A minibinder against the ribonuclease P protein component

The binder covers a strongly basic surface of the ribonuclease P protein component from Alphaproteobacteria. A helix rich in arginine and lysine lies beside several strands, with a small hydrophobic patch among the charges. The binder is a 66-residue chain with three helices. All structures and binding effects described here come from computation, not from measurement.

Target sequence: MPARPPRLKQRREFQRVAAKGQRAARPGLVLQALPAPGQPLRVGFTTTKKLGNAVTRNRARRRLREAARLLLGDGRTAGFNLVLIGRDATATRDFETLLGDLRGALRQAGVSPAQRVAEPVR

Starting binder sequence: MARLRSLEELKEFLEEIAAMNEMDLAEWGAEAAETGSEEERREFREFIRNLGRQYRRLERQERRAQ

In silico complex, binder last:
């Protein structure tokens, strides 16, 4: 049973991930990912202001939280601070397709369920 | 900092920053200057420098594509 990952809550945490992390943009979301070695996985959720009304933004956040729970909630991912950002399509995109977007974004940003440091160049 | 691929992507990134901070870059800089630690001010300055470098790179790139 996947659990909800711990949340990023403080604005400074979001700022640091944005400034120093990797960015992966997909039609259903933008992912920002910053390595946090030795720390548990933490996930923040937000939307851009132009996403529409509060109902649409809340729906987008709920769908992103559920996607994160399903893909990251098994405890096998750690050592990252992640921010998931809702886009125009996040609230209405087919949910399986949204999961695919997150899966692809995680791979692109170097975040995988079996968390491994990239091998050194030999 | 993420490597941005176009001026359009840079615009989108700045909108994401504004959404996360609930403030734009100028407001972020003022907050860091007034109430931020030295580490926070240093991080903001480095971030702005990195944005400037990417803007100049992308501007050159798009000029060549014309």
């Amino acid at each position: 049973m996947p659990a909800r990952p711990p949340r990023l809550k403080q604005r400074r945490e979001f700022q640091r991930v944005a400034a120093k992390g990797q960015r992966a943009a997909r039609p259903g979301l933008v992912l920002q990912a910053l390595p946090a070695p030795g720390q548990p996985l933490r996930v923040g959720f937000t939307t851009t202001k132009k996403l529409g009304n509060a109902v649409t933004r809340n729906r987008a956040r709920r769908r992103l939280r559920e996607a994160a729970r399903l893909l990251l909630g098994d405890g096998r991912t750690a050592g990252f601070n992640l921010v998931l950002i809702g886009r125009d399509a996040t609230a209405t995109r087919d949910f399986e397709t949204l999961l695919g977007d997150l899966r692809g974004a995680l791979r692109q940003a170097g975040v995988s369920p079996a968390q491994r440091v990239a091998e050194p160049v030999r | 900092m993420a490597r941005l691929r176009s001026l359009e992507e840079l615009k989108e990134f700045l909108e994401e920053i504004a959404a996360m901070n609930e403030m734009d870059l100028a407001e972020w800089g003022a907050e860091a200057a007034e109430t931020g630690s030295e580490e926070e001010r240093r991080e903001f300055r480095e971030f702005i420098r990195n944005l400037g470098r990417q803007y100049r790179r992308l501007e050159r790139q798009e000029r060549r594509a014309q």

At the start, binder helix 1 runs from target R23 past V30 and I85 to T48 and K50, while helices 2 and 3 meet the target helix spanning R11 to K20. Mutations always refer to the binder. Each variant is built from and compared with the reference, the best design up to that point.

The first variant combines N21L and A32V. Binder N21, on helix 1, hydrogen-bonds to target Q15 and, through its backbone, to target R11; A32, on helix 2, has no steady contact. Predicted affinity rises sharply, and this variant becomes the reference. L21 packs against target F14, Q15 and A18, and binder I17 now reaches target A18 too, while V32 makes no lasting contact. Leucine probably suits this hydrophobic patch better than a polar amide, though the two mutations are not tested separately.

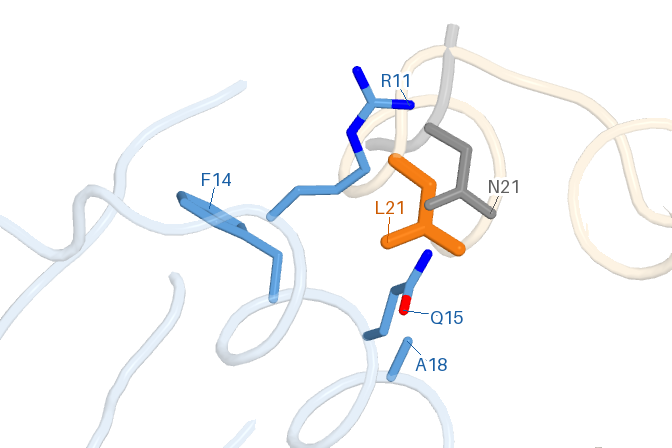
N21L beside target R11, F14, Q15 and A18, with the old side chain gray, the new one orange and target residues blue. Each close-up shows one of several predicted models, with close polar atoms joined by dashes; the text follows the consensus of the predictions, so the two can differ.

K11R changes a helix 1 lysine with no steady contact, and its partner F47A removes a helix 3 ring that rests on target A19. The pair is predicted to impair binding. Binder R11 sits near the like charge of target K50. A47 still touches target A19, but binder I17 and L21 lose their packing on target A18. Repulsion and a thinner hydrophobic contact could both contribute.

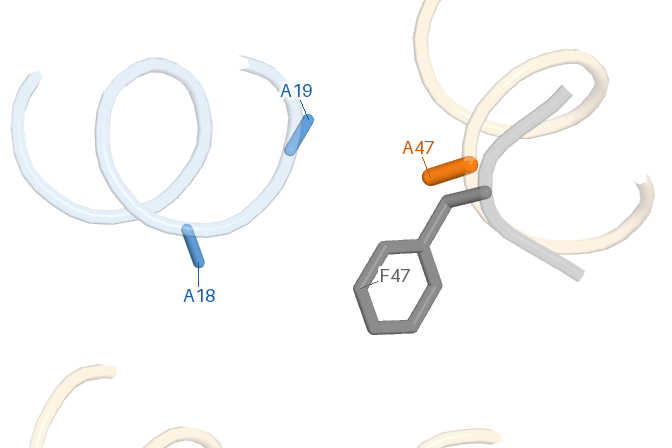
F47A with target A18 and A19.

A18E and Q61E add negative charge on helices 1 and 3, where neither original residue has a steady contact. The variant underperforms in silico. Neither glutamate finds a partner, and binder E40 loses its salt bridge to target R12. Contacts at the mutated positions do not explain the result.

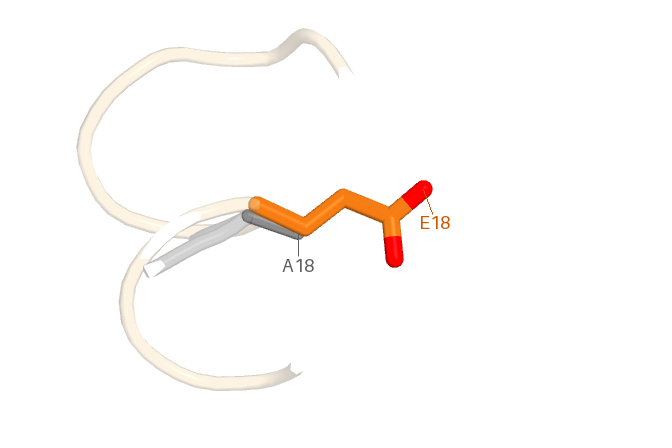
A18E, with no target residue close enough to be drawn.

Another variant pairs A18E with F47A, changing the non-contacting binder alanine and the ring that lies on target A19. The predicted effect is negative. E18 now forms a salt bridge with target K49, and A47 stays on target A19, but binder L21 again loses target A18. That loss accompanies both F47A variants, suggesting that the ring helps seat the hydrophobic contact.

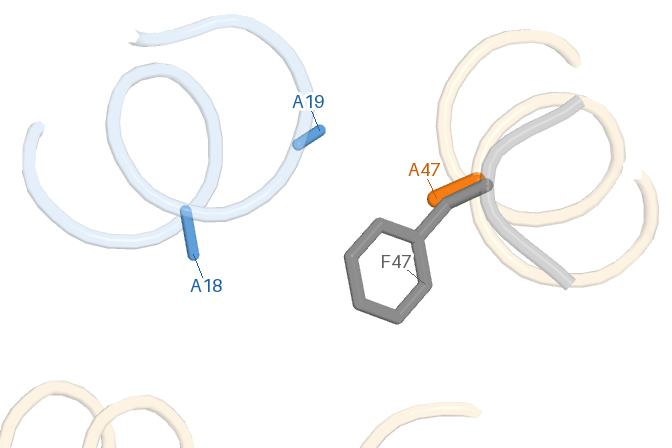
F47A, from the variant with A18E, near target A18 and A19.

F13E replaces a helix 1 ring lying against target R23, while E39K reverses a helix 3 charge paired with target R16. Predicted affinity falls steeply, and the model cannot place the binder reliably. Putting a charge in place of the ring may disturb packing, and a lysine facing arginine could repel, but there are no dependable new contacts to check.

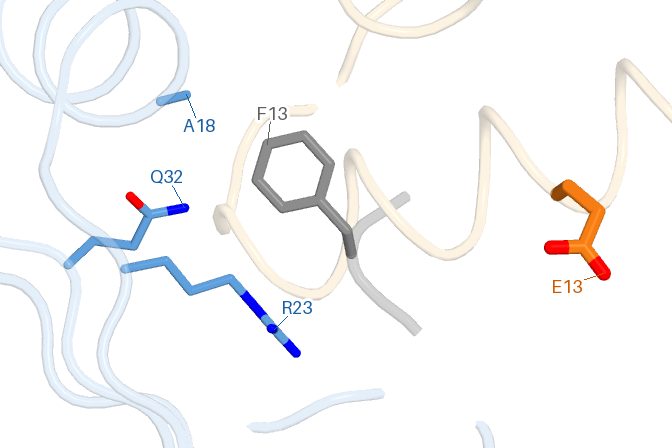
F13E laid onto the reference pose, with target A18, R23 and Q32.

E12W and E15L exchange two helix 1 glutamates for hydrophobic residues. E12 forms a salt bridge with target R87, and E15 with target K50. This variant underperforms the reference in silico. Both new side chains lie against target K50, and both salt bridges are gone. Nonpolar contact with a lysine apparently does not make up for the lost charge pairing.

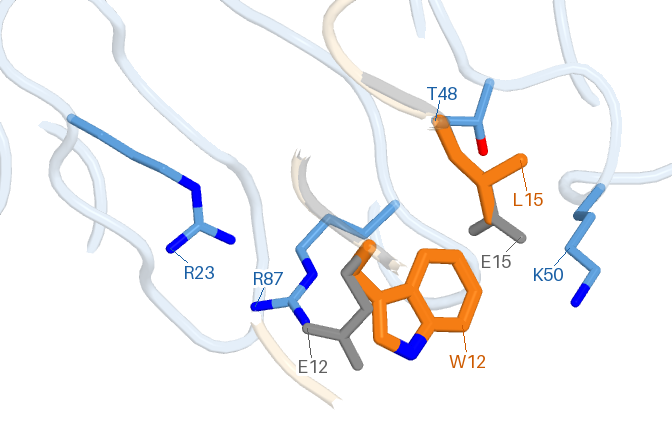
E12W and E15L among target R23, T48, K50 and R87.

A2Q and E9W alter two neighbors of target R23: binder A2 touches it from the N-terminal loop, and E9 packs and forms a salt bridge with it from helix 1. They are predicted to impair binding severely, and no trustworthy complex emerges. A plausible cause is that tryptophan removes the arginine's counter-charge while adding bulk.

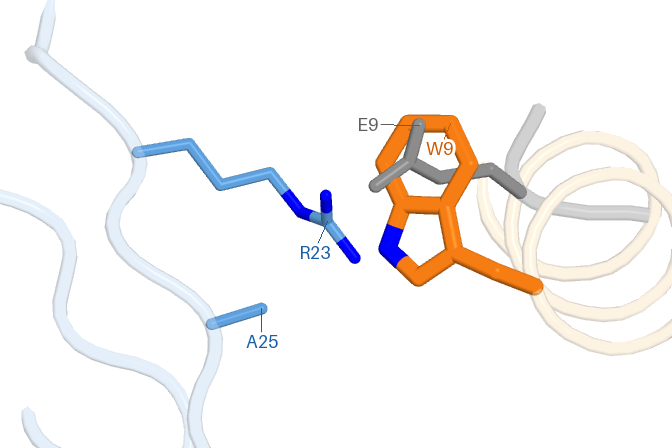
E9W laid onto the reference pose, near target R23 and A25.

L21Y and E43Y introduce tyrosine at two contact sites. Binder L21 lies on target F14, Q15 and A18, while E43, on helix 3, forms salt bridges with target R16 and K20. The predicted effect is strongly negative, with the binder's placement left uncertain. Tyrosine may be too large for the leucine's site, and at position 43 it cannot balance the target's charges.

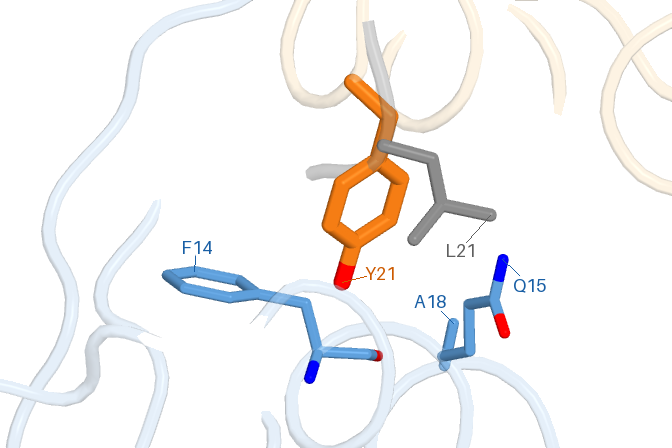
L21Y laid onto the reference pose, with target F14, Q15 and A18.

A2N and F13T put small polar side chains at two positions that touch target R23. Predicted affinity is essentially unchanged, so the reference stays. N2 contacts target Q22 and R23 and hydrogen-bonds to the backbone of R23. T13 also packs and hydrogen-bonds with that arginine, while binder L21 loses target A18. The gains may offset the loss, and position 13 appears not to require a ring.

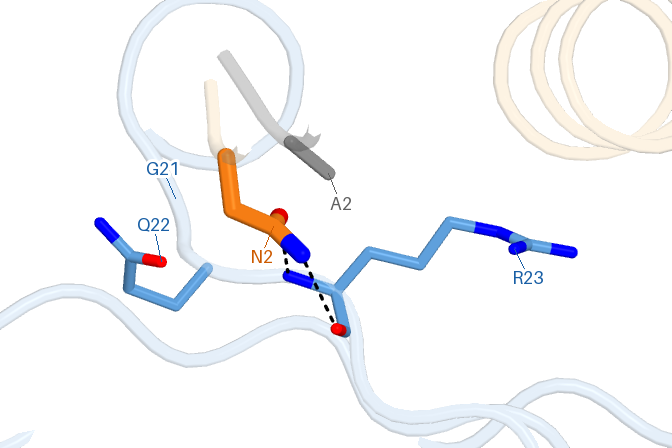
A2N beside target G21, Q22 and R23.

On helix 3, E43R reverses the charge paired with target R16 and K20, and F47L replaces the ring on target A19. The variant underperforms in silico by a wide margin. R43 lies against target R16 and A19, bringing like charges together, while L47 keeps the contact with target A19. Trading salt bridges for repulsion is the likely main cost, although the leucine may share the blame.

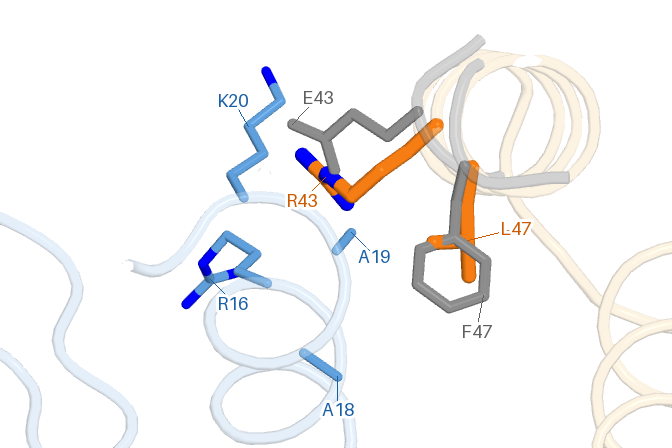
E43R and F47L facing target R16, A18, A19 and K20.

E9Y and F47W place larger aromatic residues where binder E9 pairs with target R23 and F47 rests on target A19. Predicted affinity falls a long way, and the model finds no convincing arrangement. As with E9W, an acidic partner of target R23 is removed. The tryptophan at position 47 may also crowd the target helix.

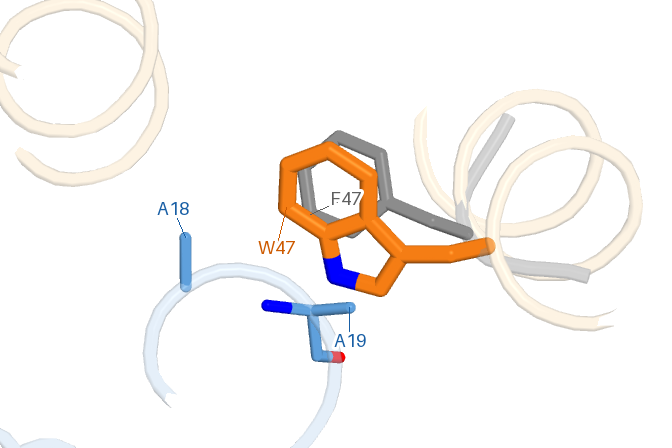
F47W laid onto the reference pose, next to target A18 and A19.

F13Y adds a hydroxyl to the ring on target R23, and E31A shortens a helix 2 glutamate that only grazes target R11 and Q15. The predicted effect is neutral, and neither mutation is kept. Y13 packs on target R23 as before, and A31 has no steady contact. The glutamate seems to contribute little in this reference.

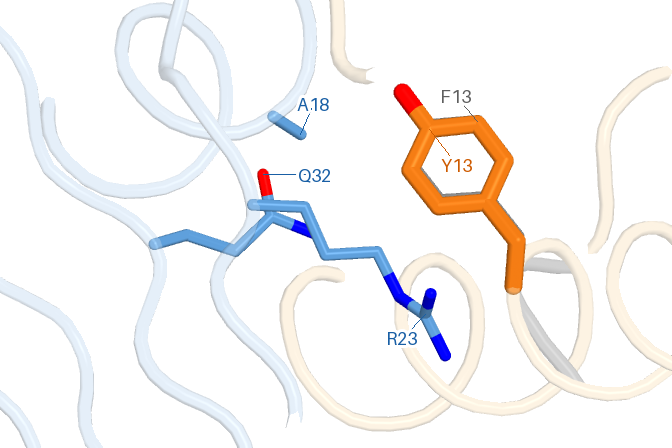
F13Y with target A18, R23 and Q32.

E15R and E31K reverse two charges. Binder E15 packs and forms a salt bridge with target K50, and E31 is at the fringe of target R11 and Q15. The pair is predicted to improve binding, and the variant becomes the reference. R15 still packs on target K50, and K31 lies near target R11. Both are like-charge pairings, so the local contacts do not explain the gain. A rearrangement on helix 3 may matter: binder E39 and E43 now pair with target R12, and E40 exchanges its salt bridge there for a hydrogen bond to target Q15.

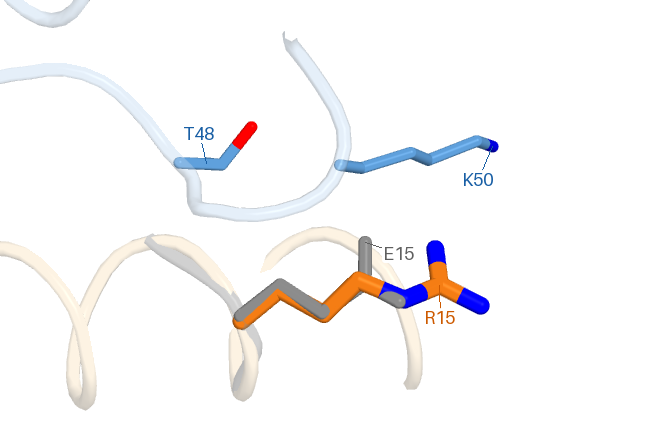
E15R next to target T48 and K50.

R15E restores glutamate where the arginine lies on target K50, and I17V trims a helix 1 side chain touching target A18. Predicted affinity holds about level, leaving the reference in place. E15 regains its salt bridge and V17 keeps the contact with target A18. Binder E9 and F13 lose packing on target R23, and L21 on target A18, which could cancel any benefit.

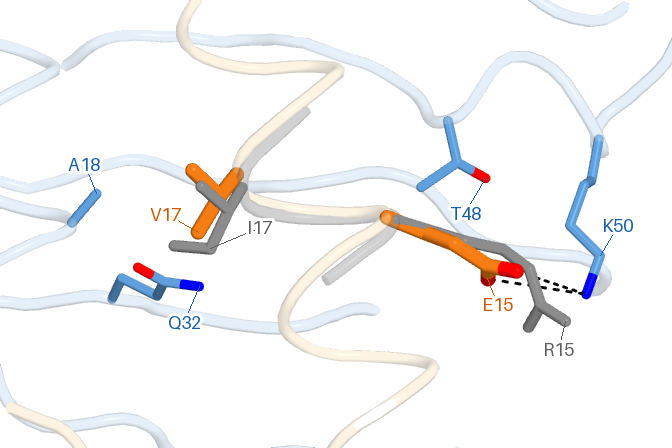
R15E and I17V with target A18, Q32, T48 and K50.

R15E, again at the contact with target K50, is next combined with E22G, in a loop that just brushes target R11. The variant performs on a par with the reference in silico and is not adopted. The salt bridge returns, and G22 remains marginal to the interface. Position 15 appears to accept either charge, which hints that the earlier gain owes more to E31K, though no variant isolates it.

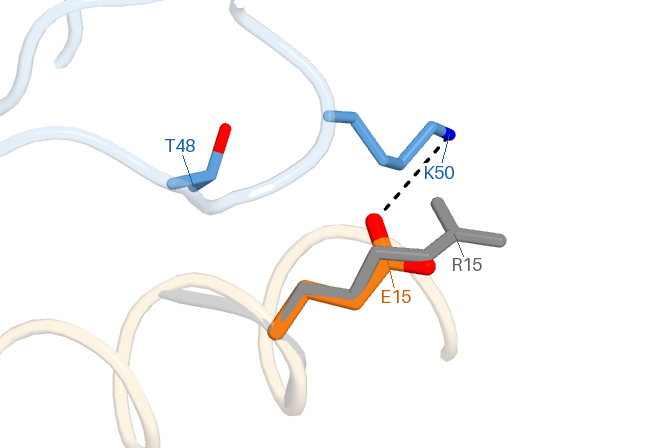
R15E, from the variant with E22G, beside target T48 and K50.

M23H changes a loop methionine packed on target R11, and V32Y enlarges a helix 2 valine in faint contact with target Q15. The predicted effect is negative and large, and the binding geometry can no longer be modelled with confidence. Rigid rings may fit poorly where a flexible methionine and a compact valine sit.

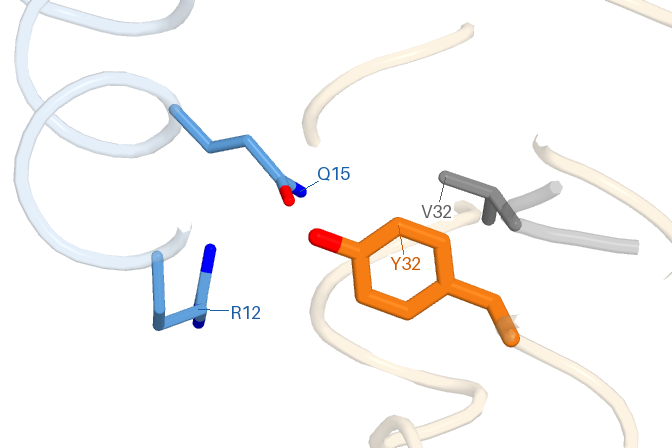
V32Y laid onto the reference pose, near target R12 and Q15.

M1Y replaces the N-terminal methionine, which scarcely reaches target G21, while E39N removes the charge paired with target R12. Predicted affinity falls. Y1 packs on target A19, but N39 has no steady contact. Binder E43 also loses its salt bridge to target R12, although E40 regains one. Weaker charge pairing along helix 3 probably outweighs the added packing.

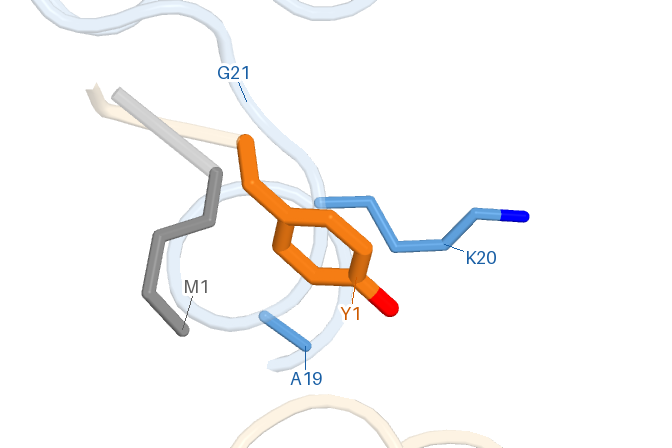
M1Y near target A19, K20 and G21.

F13Y and M23Y introduce tyrosines where binder F13 lies on target R23 and binder M23 on target R11. They are predicted to impair binding greatly. Y13 hydrogen-bonds to the backbone of target A18, and Y23 to target R11 and Q15. Meanwhile binder L21 loses target A18, W28 loses target A19, and E40 loses its bond to target Q15. Since F13Y was tolerated in an earlier reference, M23Y is the likelier cause, perhaps by displacing its neighbors.

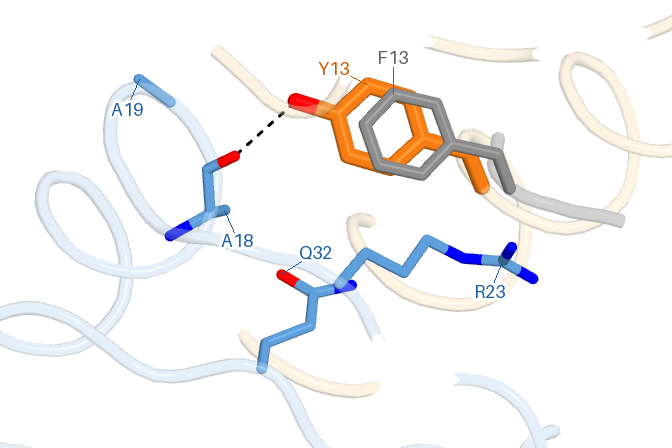
F13Y with target A18, A19, R23 and Q32.

The best design overall is the one that adds E15R and E31K to N21L and A32V. Its interface is modelled with confidence, and its predicted affinity is far above that of the starting binder.

Final binder sequence: MARLRSLEELKEFLREIAAMLEMDLAEWGAKVAETGSEEERREFREFIRNLGRQYRRLERQERRAQ

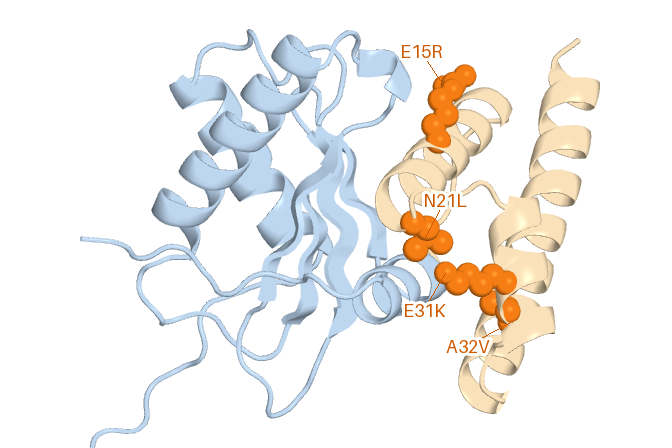
The final complex, with the target pale blue, the binder pale orange and side chains that differ from the start shown as orange spheres.

The predictions favor a hydrophobic center flanked by acidic residues. Binder L21 covers target F14, Q15 and A18, with I17 alongside, and binder M20 reaches target V17, A18, Q32, V83 and I85. Binder W28 and F47 rest on target A19, and binder M23 on target R11. Medium-sized aliphatic side chains suit positions 17, 21 and 23, and every variant that replaces F47 fares worse. Around this center, glutamates are favored at binder positions 9 and 12, facing target R23 and R87, and at 39 and 43, facing target R12 and K20. Binder E16, A19, M20, W28 and E40 also carry contacts, but no substitutions are tested there.

Positions 2, 13, 15 and 31 appear more permissive, and the last two accept positive charge despite the basic target. Because all mutations come in pairs, these preferences remain inferences. The predictions argue against neutralizing or reversing the key glutamates, placing rings at positions 9, 21 or 23, and gaining peripheral hydrogen bonds at the expense of the central packing.